# Antibody Fv Mutations Against a MADF Domain-Containing Protein from Coccinellidae

Target, a MADF domain-containing protein from Coccinellidae (possibly one domain of it), numbered from 1: MELNGKQVLVLIDLYQERRLLWDSSDSQHKLKNQRHDSLTEIAVSFEVDKNEIERKWKNFTSHFWREKKKEAETKRTWSGADEPYVSKWFAYQPINFLGDKNKPSKTQDSTKRK

Starting design, an antibody Fv with heavy chain HC and light chain LC, each numbered sequentially from 1: VH: QVQLQESGAELVRPGASVKLSCKASGYTSTSYSFNWVKQRPGQGLEWIGNINLLLDTENYNQKFKDKATLTVDKSSNTAYIQLSSPTSEDSAVYYCTRLVRLPDYWGQGTTLTVSA VL: DIQLTQSPALMSASPGEKVTMTCSASSSIDNIYWYQQKPRSSPKPWIYLTSKLASGVPARFSGSGSGTSYSLTISSMEAEDAATYYCQQFNVYPHTFGGGTKLELK

Backbone model:
Amino acid sequence: MELNGKQVLVLIDLYQERRLLWDSSDSQHKLKNQRHDSLTEIAVSFEVDKNEIERKWKNFTSHFWREKKKEAETKRTWSGADEPYVSKWFAYQPINFLGDKNKPSKTQDSTKRK
Amino acid sequence: QVQLQESGAELVRPGASVKLSCKASGYTSTSYSFNWVKQRPGQGLEWIGNINLLLDTENYNQKFKDKATLTVDKSSNTAYIQLSSPTSEDSAVYYCTRLVRLPDYWGQGTTLTVSA
Amino acid sequence: DIQLTQSPALMSASPGEKVTMTCSASSSIDNIYWYQQKPRSSPKPWIYLTSKLASGVPARFSGSGSGTSYSLTISSMEAEDAATYYCQQFNVYPHTFGGGTKLELK
Repeated sequence: MELNGKQVLVLIDLYQERRLLWDSSDSQHKLKNQRHDSLTEIAVSFEVDKNEIERKWKNFTSHFWREKKKEAETKRTWSGADEPYVSKWFAYQPINFLGDKNKPSKTQDSTKRK
Repeated sequence: QVQLQESGAELVRPGASVKLSCKASGYTSTSYSFNWVKQRPGQGLEWIGNINLLLDTENYNQKFKDKATLTVDKSSNTAYIQLSSPTSEDSAVYYCTRLVRLPDYWGQGTTLTVSA
Repeated sequence: DIQLTQSPALMSASPGEKVTMTCSASSSIDNIYWYQQKPRSSPKPWIYLTSKLASGVPARFSGSGSGTSYSLTISSMEAEDAATYYCQQFNVYPHTFGGGTKLELK
């Protein structure tokens, strides 16, 4: 299954709405039946098998964490002379909710952008 | 939240083409499909077909492929069903539905009466 | 096409009675979807993904099944549950409906 940019953003939105799929603190995160049902909901919208949806999501999350790592490494070494790394991946900001929930934060508000 | 507003009741003569509309509104403006469902008086529900805006595909129930033409105006987020050569068998309530996520959304229905 | 056969076509129940209706598919499907329809109203999503209740549906409703056999159950009939219930499948095009079960208050 090939997704264009619009379809990628829609997939990300659908996952974000289903906290159990990505937030390890969600009480349903480890419940196989609940995860299966949630993935089936997304797959119905794309008219594809849920395994294809999972494969795409795994690729997106791997890409996100690679970009997040690059960003974090340059922020730690920022000196004002070098620009920090800024992801050019169009889905980086839409999918950033993955990082916000899993990062330690002294003052971070867990409210999602809407 | 998505709301579906269907066009008002129609009374048409046999053979006079008719086009019904369904306007989607709400903060989640993008839909993945517009579906049409027919219900004759005192009868069950029949799925006519859909336009999947996410995949840019059109799918018709074979029964309706020569009767119904589905279109979408993306700029106004409005779906249409055009019924060719209506007969008394086309007299029914026509529902539009929108499958964004489960469960789907349903319009209030449009009553079409084809005069005998 | 997958045919969905609902049974019974018509049934009655008194307040407090347990109600069970069925939806049988001509070939195996992954899930069934149920709608409640009252006179002069559009169908309302009621149960989706076989067993999940739509928003606002009373907890006395439940759904179950797999393969070709699915059911909707009301643990204790209430007057407001009198309606026609339809099942639908999304496994293949066309997305067929069952013929409906009309539930009346006795």

Every structure and every binding effect described here was computed from structure-based predictions; none was measured.

**Round 1.** The first mutation was HC Leu102Thr, in CDR-H3. In the starting design, the leucine lay against the target's Glu41 and Val44, one acidic neighbor and one greasy one. The mutant came out ahead in the prediction and became the template. Thr102 itself held no lasting contact with the target. Elsewhere, LC Asp30 gained a hydrogen bond to the backbone of Lys50 and LC Asn31 settled against Thr40, while HC Tyr32 lost its contact with Leu14 and LC Lys52 its salt bridge with Asp37. One plausible reading is that a large hydrophobic side chain was poorly matched to a spot beside Glu41, and that a smaller, polar one suited it better.

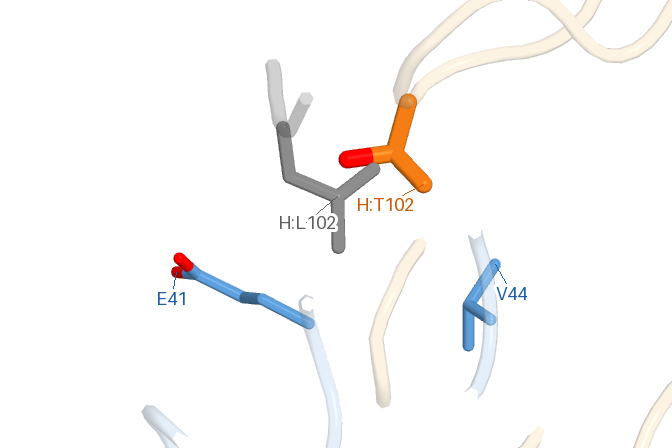
Close-up of HC Leu102Thr with the target's Glu41 and Val44; the old side chain is gray, the new one orange and the target's residues blue. Each close-up shows one of several predicted models, with close polar atoms joined by dashes; the text goes by what most predictions agree on, which may be fewer bonds.

**Round 2.** LC Tyr93Glu changed a CDR-L3 residue that touched the target's Glu47 and made a hydrogen bond to it. The prediction put the mutant about level with the template, which was kept. The new glutamate placed one negative charge near another, at Glu47. The side chains of LC Lys52 and LC His95 also lost their contacts with Glu41 and Glu47 respectively, and the LC Asp30 bond to the Lys50 backbone disappeared. In return, LC Asn31 formed a hydrogen bond to Thr40 and LC Phe90 reached Val44. These gains may have offset the unfavorable charge pairing.

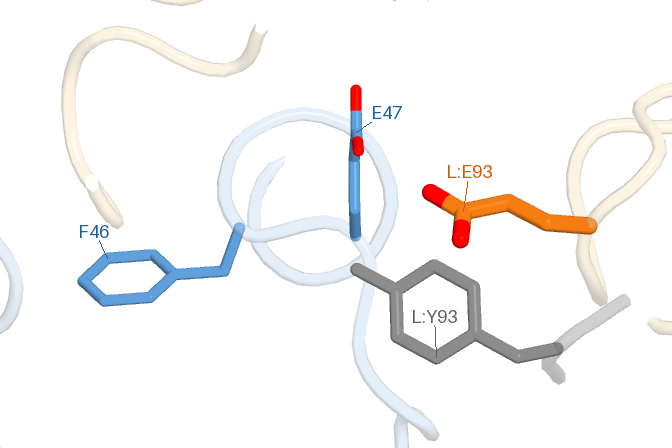
Close-up of LC Tyr93Glu with the target's Phe46 and Glu47.

**Round 3.** LC Phe90Leu, also in CDR-L3, replaced an aromatic ring that had only marginal contact with the target's Glu47 and Val48. No real difference from the template was predicted, and the template stayed as it was. Leu90 rested against Val44, a sensible pairing of two aliphatic side chains. HC Asn52 also came up against Glu47 and LC Asn31 bonded to Thr40, but the salt bridge from LC Lys52 to Glu41 was lost. The mixed changes are consistent with a neutral result.

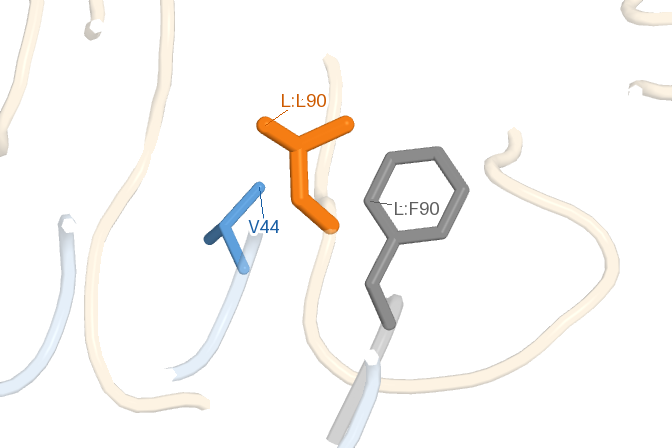
Close-up of LC Phe90Leu with the target's Val44.

**Round 4.** LC Asn91Thr was a modest change in CDR-L3, swapping one small polar side chain for another. The backbone of Asn91 was already hydrogen-bonded to the backbone of the target's Asp49. With threonine there, the design was predicted to bind better than the template and replaced it. The backbone bond survived, and Thr91 now also lay against Asp49. The added contact probably helped, since the side chain could contribute without disturbing the bond already in place.

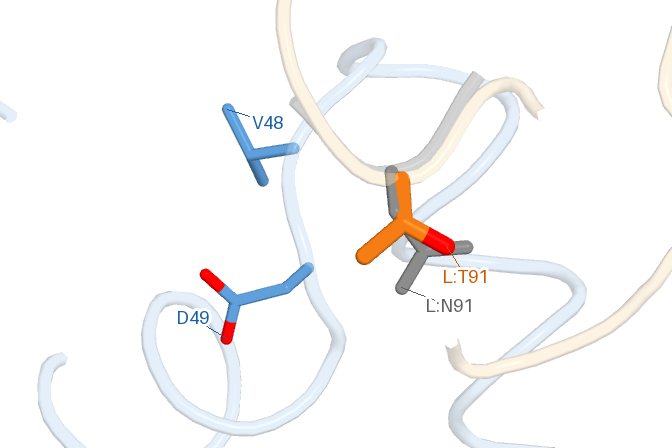
Close-up of LC Asn91Thr with the target's Val48 and Asp49.

**Round 5.** HC Leu53Asp introduced a negative charge into CDR-H2, at a position where the leucine had no lasting contact with the target. This mutant came out behind in the prediction, and the template was retained. Asp53 made no lasting contact either. HC Asn52 gained a hydrogen bond to Glu47, HC Leu55 touched Gln7, and LC Lys52 switched its salt bridge from Glu41 to Asp37. Against that, LC Thr91 lost its backbone bond to Asp49. The contacts do not clearly explain the deficit, although a charge that finds no partner is seldom useful.

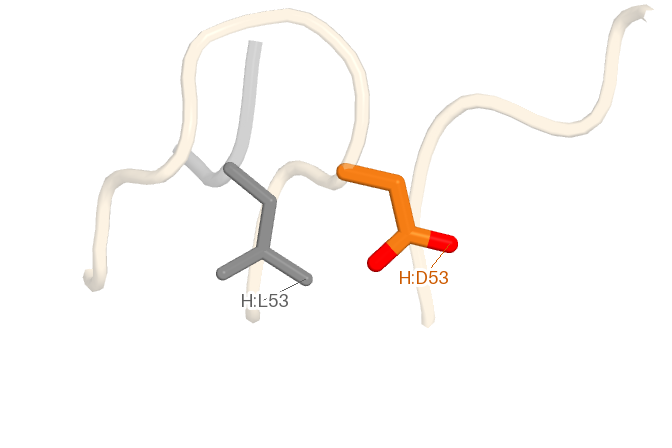
Close-up of HC Leu53Asp, with no target residue close enough to be drawn.

**Round 6.** Two CDR-L1 mutations were made together: LC Asp30His and LC Asn31Trp. Asp30 was a busy residue. Its backbone bonded to the target's His36, and its side chain bonded to the backbone of Lys50 and lay against Asp49 and Lys50, despite sharing Asp49's negative charge. Asn31 sat against Thr40. The pair was predicted to weaken binding, so the template did not change. His30 bonded to Asp49 and Trp31 covered both Thr40 and Val44, but the Asp30 bonds were gone, as were both contacts from LC Thr91 to Asp49. The new contacts apparently did not repay those losses, and the two mutations cannot be judged separately.

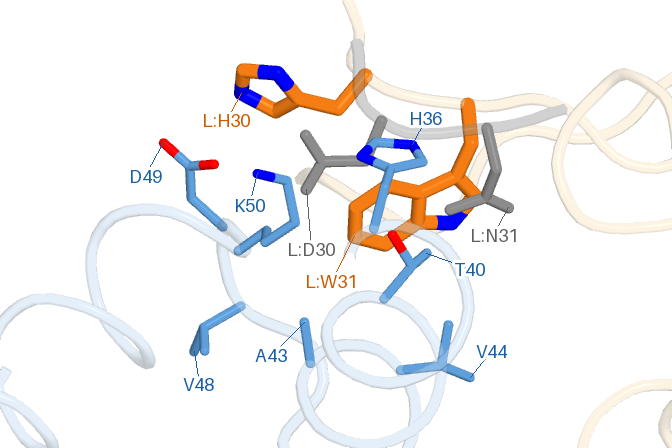
Close-up of LC Asp30His and LC Asn31Trp with the target's His36, Thr40, Ala43, Val44, Val48, Asp49 and Lys50.

**Round 7.** HC Ser31Ile, in CDR-H1, was combined with HC Leu53Asp, the CDR-H2 mutation from round 5. Neither original side chain had a lasting contact with the target. The double mutant fell far behind the template in the prediction and was set aside. The model could not place the antibody on the target with confidence, so no contacts can be read for Ile31 or Asp53. Asp53 had been unfavorable alone, but what Ile31 contributed here remains open.

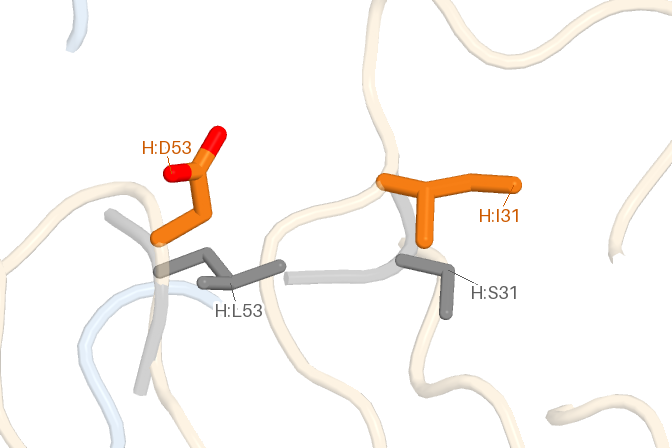
Close-up of HC Ser31Ile and HC Leu53Asp, with no target residue close enough to be drawn.

**Round 8.** HC Val100Asp in CDR-H3 was paired with LC His95Tyr in CDR-L3. In the template, Val100 had no lasting target contact, while His95 lay against Glu47. The prediction showed little change overall, and the template was kept. Asp100 grazed Ser45, and Tyr95 kept only a marginal touch on Glu47. HC Tyr32 reached Val10 and HC Leu54 reached Gln7, while LC Asp30 lost its bond to the Lys50 backbone and LC Thr91 lost its hold on Asp49. Gains and losses may have balanced, but neither mutation can be credited or blamed alone.

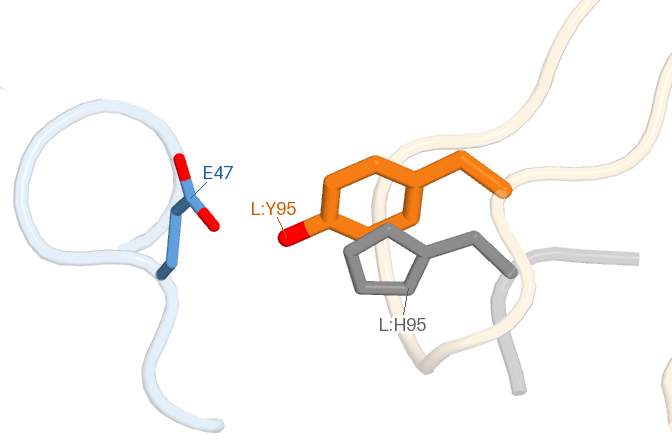
Close-up of LC His95Tyr with the target's Glu47.

**Round 9.** LC Asp30Trp and LC Tyr33Ala altered CDR-L1 at two points. Asp30 had the bonds to His36 and to the Lys50 backbone described in round 6; Tyr33 was only lightly in touch with Val44. Together the mutations came out behind in the prediction, leaving the template in place. Trp30 spread over Thr40, Ala43, Val44, Val48 and Asp49, and Ala33 touched nothing. LC Thr91 lost its contacts with Asp49, and LC His95 its contact with Glu47. The broad new surface seems not to have made up for the lost polar contacts, though the share due to Ala33 is unknown.

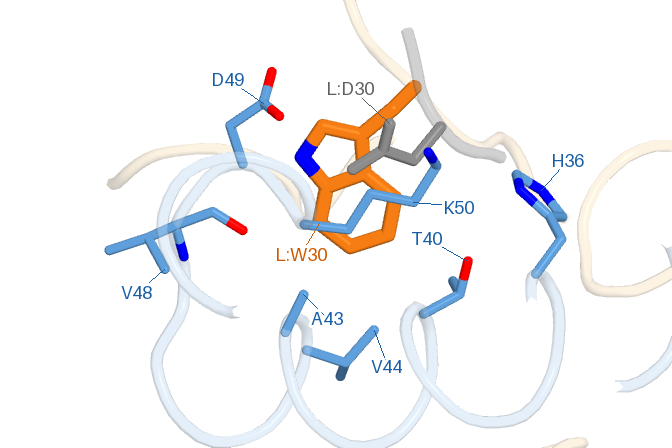
Close-up of LC Asp30Trp with the target's His36, Thr40, Ala43, Val44, Val48, Asp49 and Lys50.

**Round 10.** HC Ser31Ile returned, this time with HC Pro103Arg in CDR-H3. Neither Ser31 nor Pro103 had a lasting target contact. The combination came out far ahead in the prediction and became the new template. Ile31 now lay against Val10, Leu14 and Ser45, while Arg103 made no lasting contact. HC Asn52 gained a hydrogen bond to Glu47, and HC Thr102 touched Glu41 and Val44. Burying an aliphatic side chain beside Val10 and Leu14 is a likely source of benefit, but the contribution of Arg103 was not isolated.

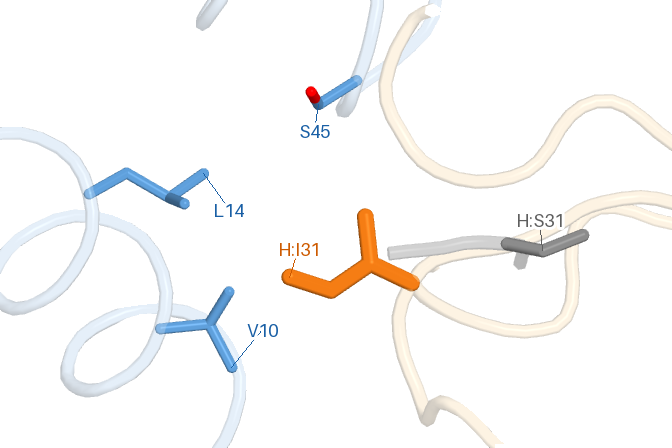
Close-up of HC Ser31Ile with the target's Val10, Leu14 and Ser45, the old binder laid onto the new pose.

**Round 11.** HC Thr30Pro changed the CDR-H1 residue next to Ile31. Thr30 had no lasting contact with the target. The mutant was predicted to perform about as well as the template, which was not replaced. Pro30 made no lasting contact either, in keeping with a position that has little direct part in binding.

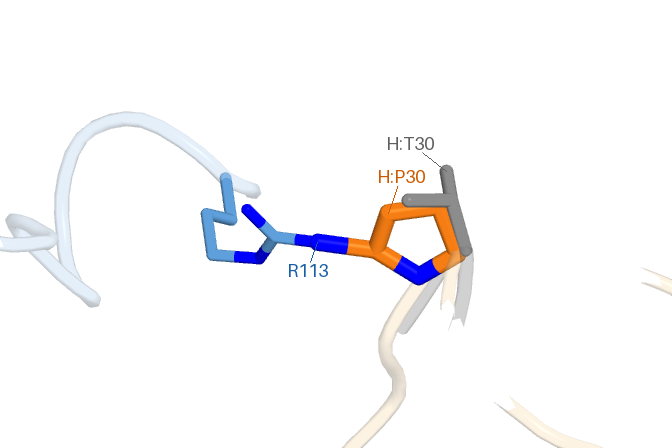
Close-up of HC Thr30Pro with the target's Arg113, the old binder laid onto the new pose.

**Round 12.** LC His95Tyr was now tried by itself, removing the histidine that lay against Glu47. Predicted binding dropped sharply, and the template stood. The antibody settled in a different pose, in which Tyr95 had no lasting target contact. The bulkier aromatic ring may not fit the template's arrangement, but the contacts do not show why the whole pose moved.

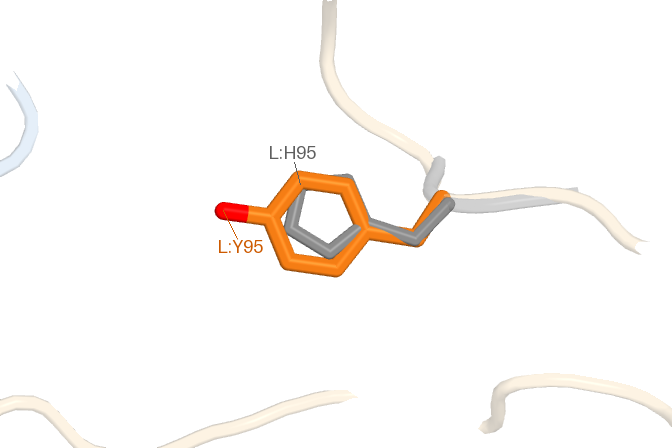
Close-up of LC His95Tyr, the old binder laid onto the new pose, with no target residue close enough to be drawn.

**Round 13.** HC Thr30Pro was joined to LC Tyr93Phe. Thr30 was without lasting contact, whereas Tyr93 both touched Glu47 and hydrogen-bonded to it. The pair came out far behind in the prediction, and the template was kept. Phe93 still touched Glu47 but could no longer make the bond. HC Ile31 lost Val10, HC Asn52 lost its bond to the Phe46 backbone, and the backbone of HC Leu54 lost its bond to Gln7. Some new contacts formed, including LC Asp30 against Asp49, but they evidently did not compensate. Since Thr30Pro had been neutral alone, the missing tyrosine hydroxyl is a reasonable suspect, perhaps made worse by the combination.

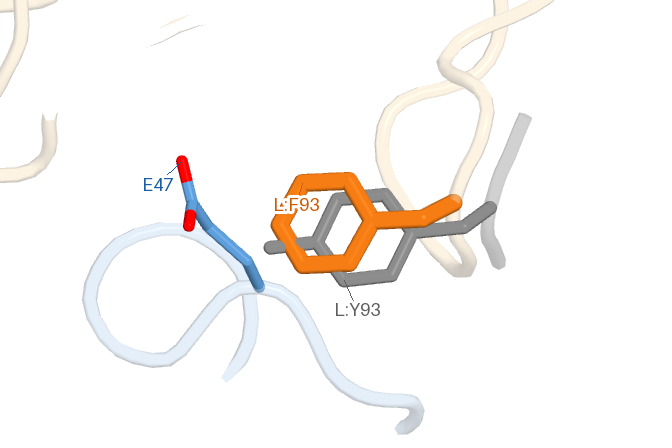
Close-up of LC Tyr93Phe with the target's Glu47.

**Round 14.** LC Tyr93Phe and LC His95Tyr changed two CDR-L3 residues that both met Glu47. Their combination was predicted to be much weaker than the template, which again remained. Phe93 kept its contact but not its hydrogen bond, Tyr95 made no lasting contact, and the pose shifted. HC Ile31 lost Val10, Leu14 and Ser45 together. HC Tyr32 and HC Asn52 picked up other contacts, without rescuing the prediction. His95Tyr had been just as unfavorable alone, so the pair does not show how much Phe93 added.

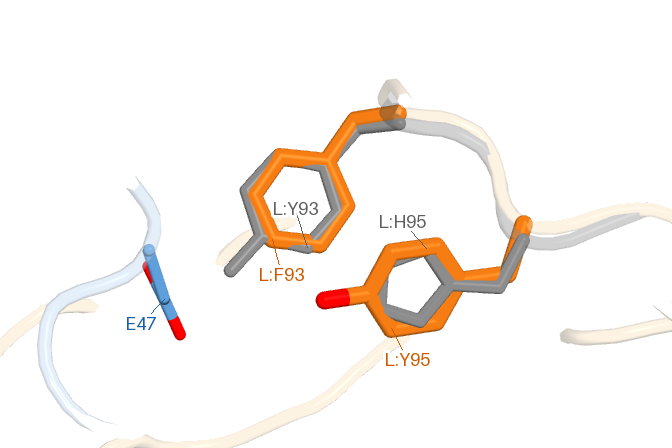
Close-up of LC Tyr93Phe and LC His95Tyr with the target's Glu47, the old binder laid onto the new pose.

**Round 15.** LC Tyr93Phe was then examined alone, a change that removes only the hydroxyl group from the side chain facing Glu47. The mutant came out behind in the prediction, by less than either pair containing it, and the template was unchanged. Phe93 stayed against Glu47 without the hydrogen bond. LC Asp30 touched Asp49, but HC Asn52 lost its bond to the Phe46 backbone. The likely reason is the loss of polar pairing with an acidic residue.

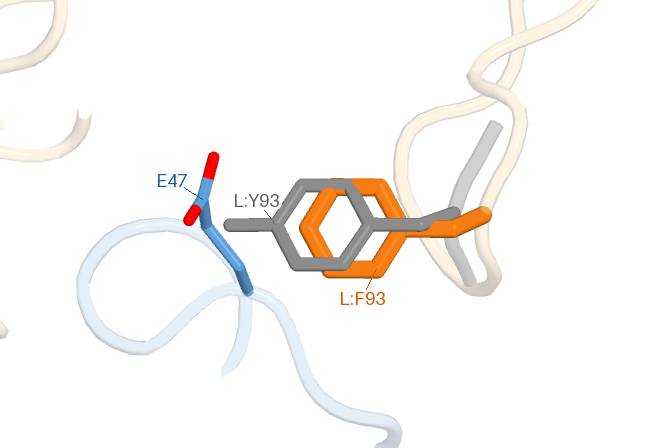
Close-up of LC Tyr93Phe with the target's Glu47.

**Round 16.** HC Ile31Thr replaced the isoleucine that lay against Val10, Leu14 and Ser45, leaving Arg103 in place. Binding was predicted to be weaker, and the template held. Thr31 had no lasting contact with the target; HC Asn52 lost its bond to Glu47 and HC Thr102 its contact with Val44. A smaller, more polar side chain probably gave up hydrophobic contact that the isoleucine had supplied.

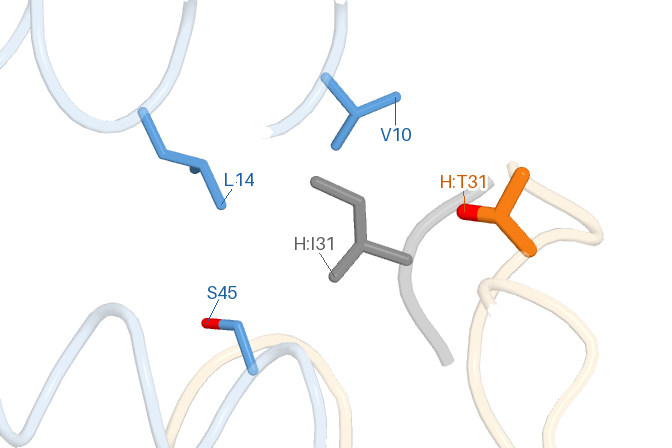
Close-up of HC Ile31Thr with the target's Val10, Leu14 and Ser45.

The best design overall was therefore the one from round 10, predicted to bind far better than the starting design. It carries HC Ser31Ile, HC Leu102Thr, HC Pro103Arg and LC Asn91Thr.

Final design, HC and LC: VH: QVQLQESGAELVRPGASVKLSCKASGYTSTIYSFNWVKQRPGQGLEWIGNINLLLDTENYNQKFKDKATLTVDKSSNTAYIQLSSPTSEDSAVYYCTRLVRTRDYWGQGTTLTVSA VL: DIQLTQSPALMSASPGEKVTMTCSASSSIDNIYWYQQKPRSSPKPWIYLTSKLASGVPARFSGSGSGTSYSLTISSMEAEDAATYYCQQFTVYPHTFGGGTKLELK

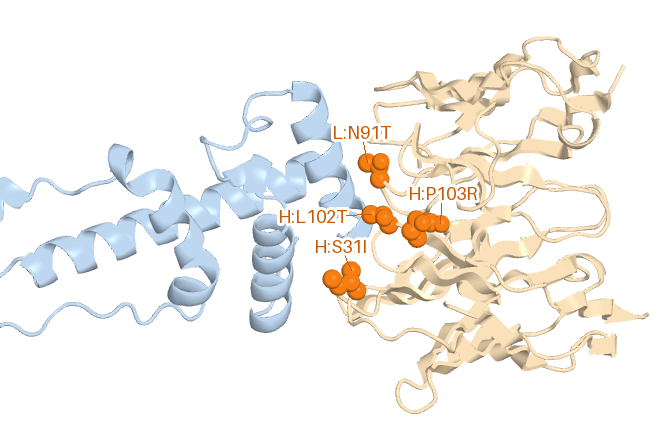
The whole final complex, with the target pale blue, the binder pale orange and the side chains that differ from the start shown as orange spheres.

**What this target wants from a binder.** The predictions favor an aliphatic side chain at HC 31, where isoleucine meets Val10, Leu14 and Ser45; threonine there was worse. Around Glu47 they favor polar partners. LC Tyr93 is best kept, because phenylalanine loses the hydrogen bond, although glutamate was roughly neutral in an earlier template. LC His95 is also best kept: tyrosine was very unfavorable alone in the later template, even if it was tolerated beside HC Val100Asp earlier. In the final model, HC Ser33, Asn50 and Asn52 also bond to Glu47, but none of them was mutated.

A small polar residue suits HC 102, beside Glu41 and Val44, and threonine suits LC 91, against Asp49. LC Asp30 appears worth keeping for its links to His36 and Lys50, though both replacements, histidine and tryptophan, were tested only alongside other mutations. HC Arg101, paired with Glu17, and LC Lys52, paired with Glu41, offer sensible charge matches to this acidic surface, but they too were never varied.

The predictions advise against aspartate at HC 53, and against trading established polar contacts for larger aromatic surface in the light chain. HC 30 accepted proline alone, and LC 90 accepted leucine, so both seem to leave some freedom. The value of HC Arg103 remains unsettled, since it was never tested apart from Ile31.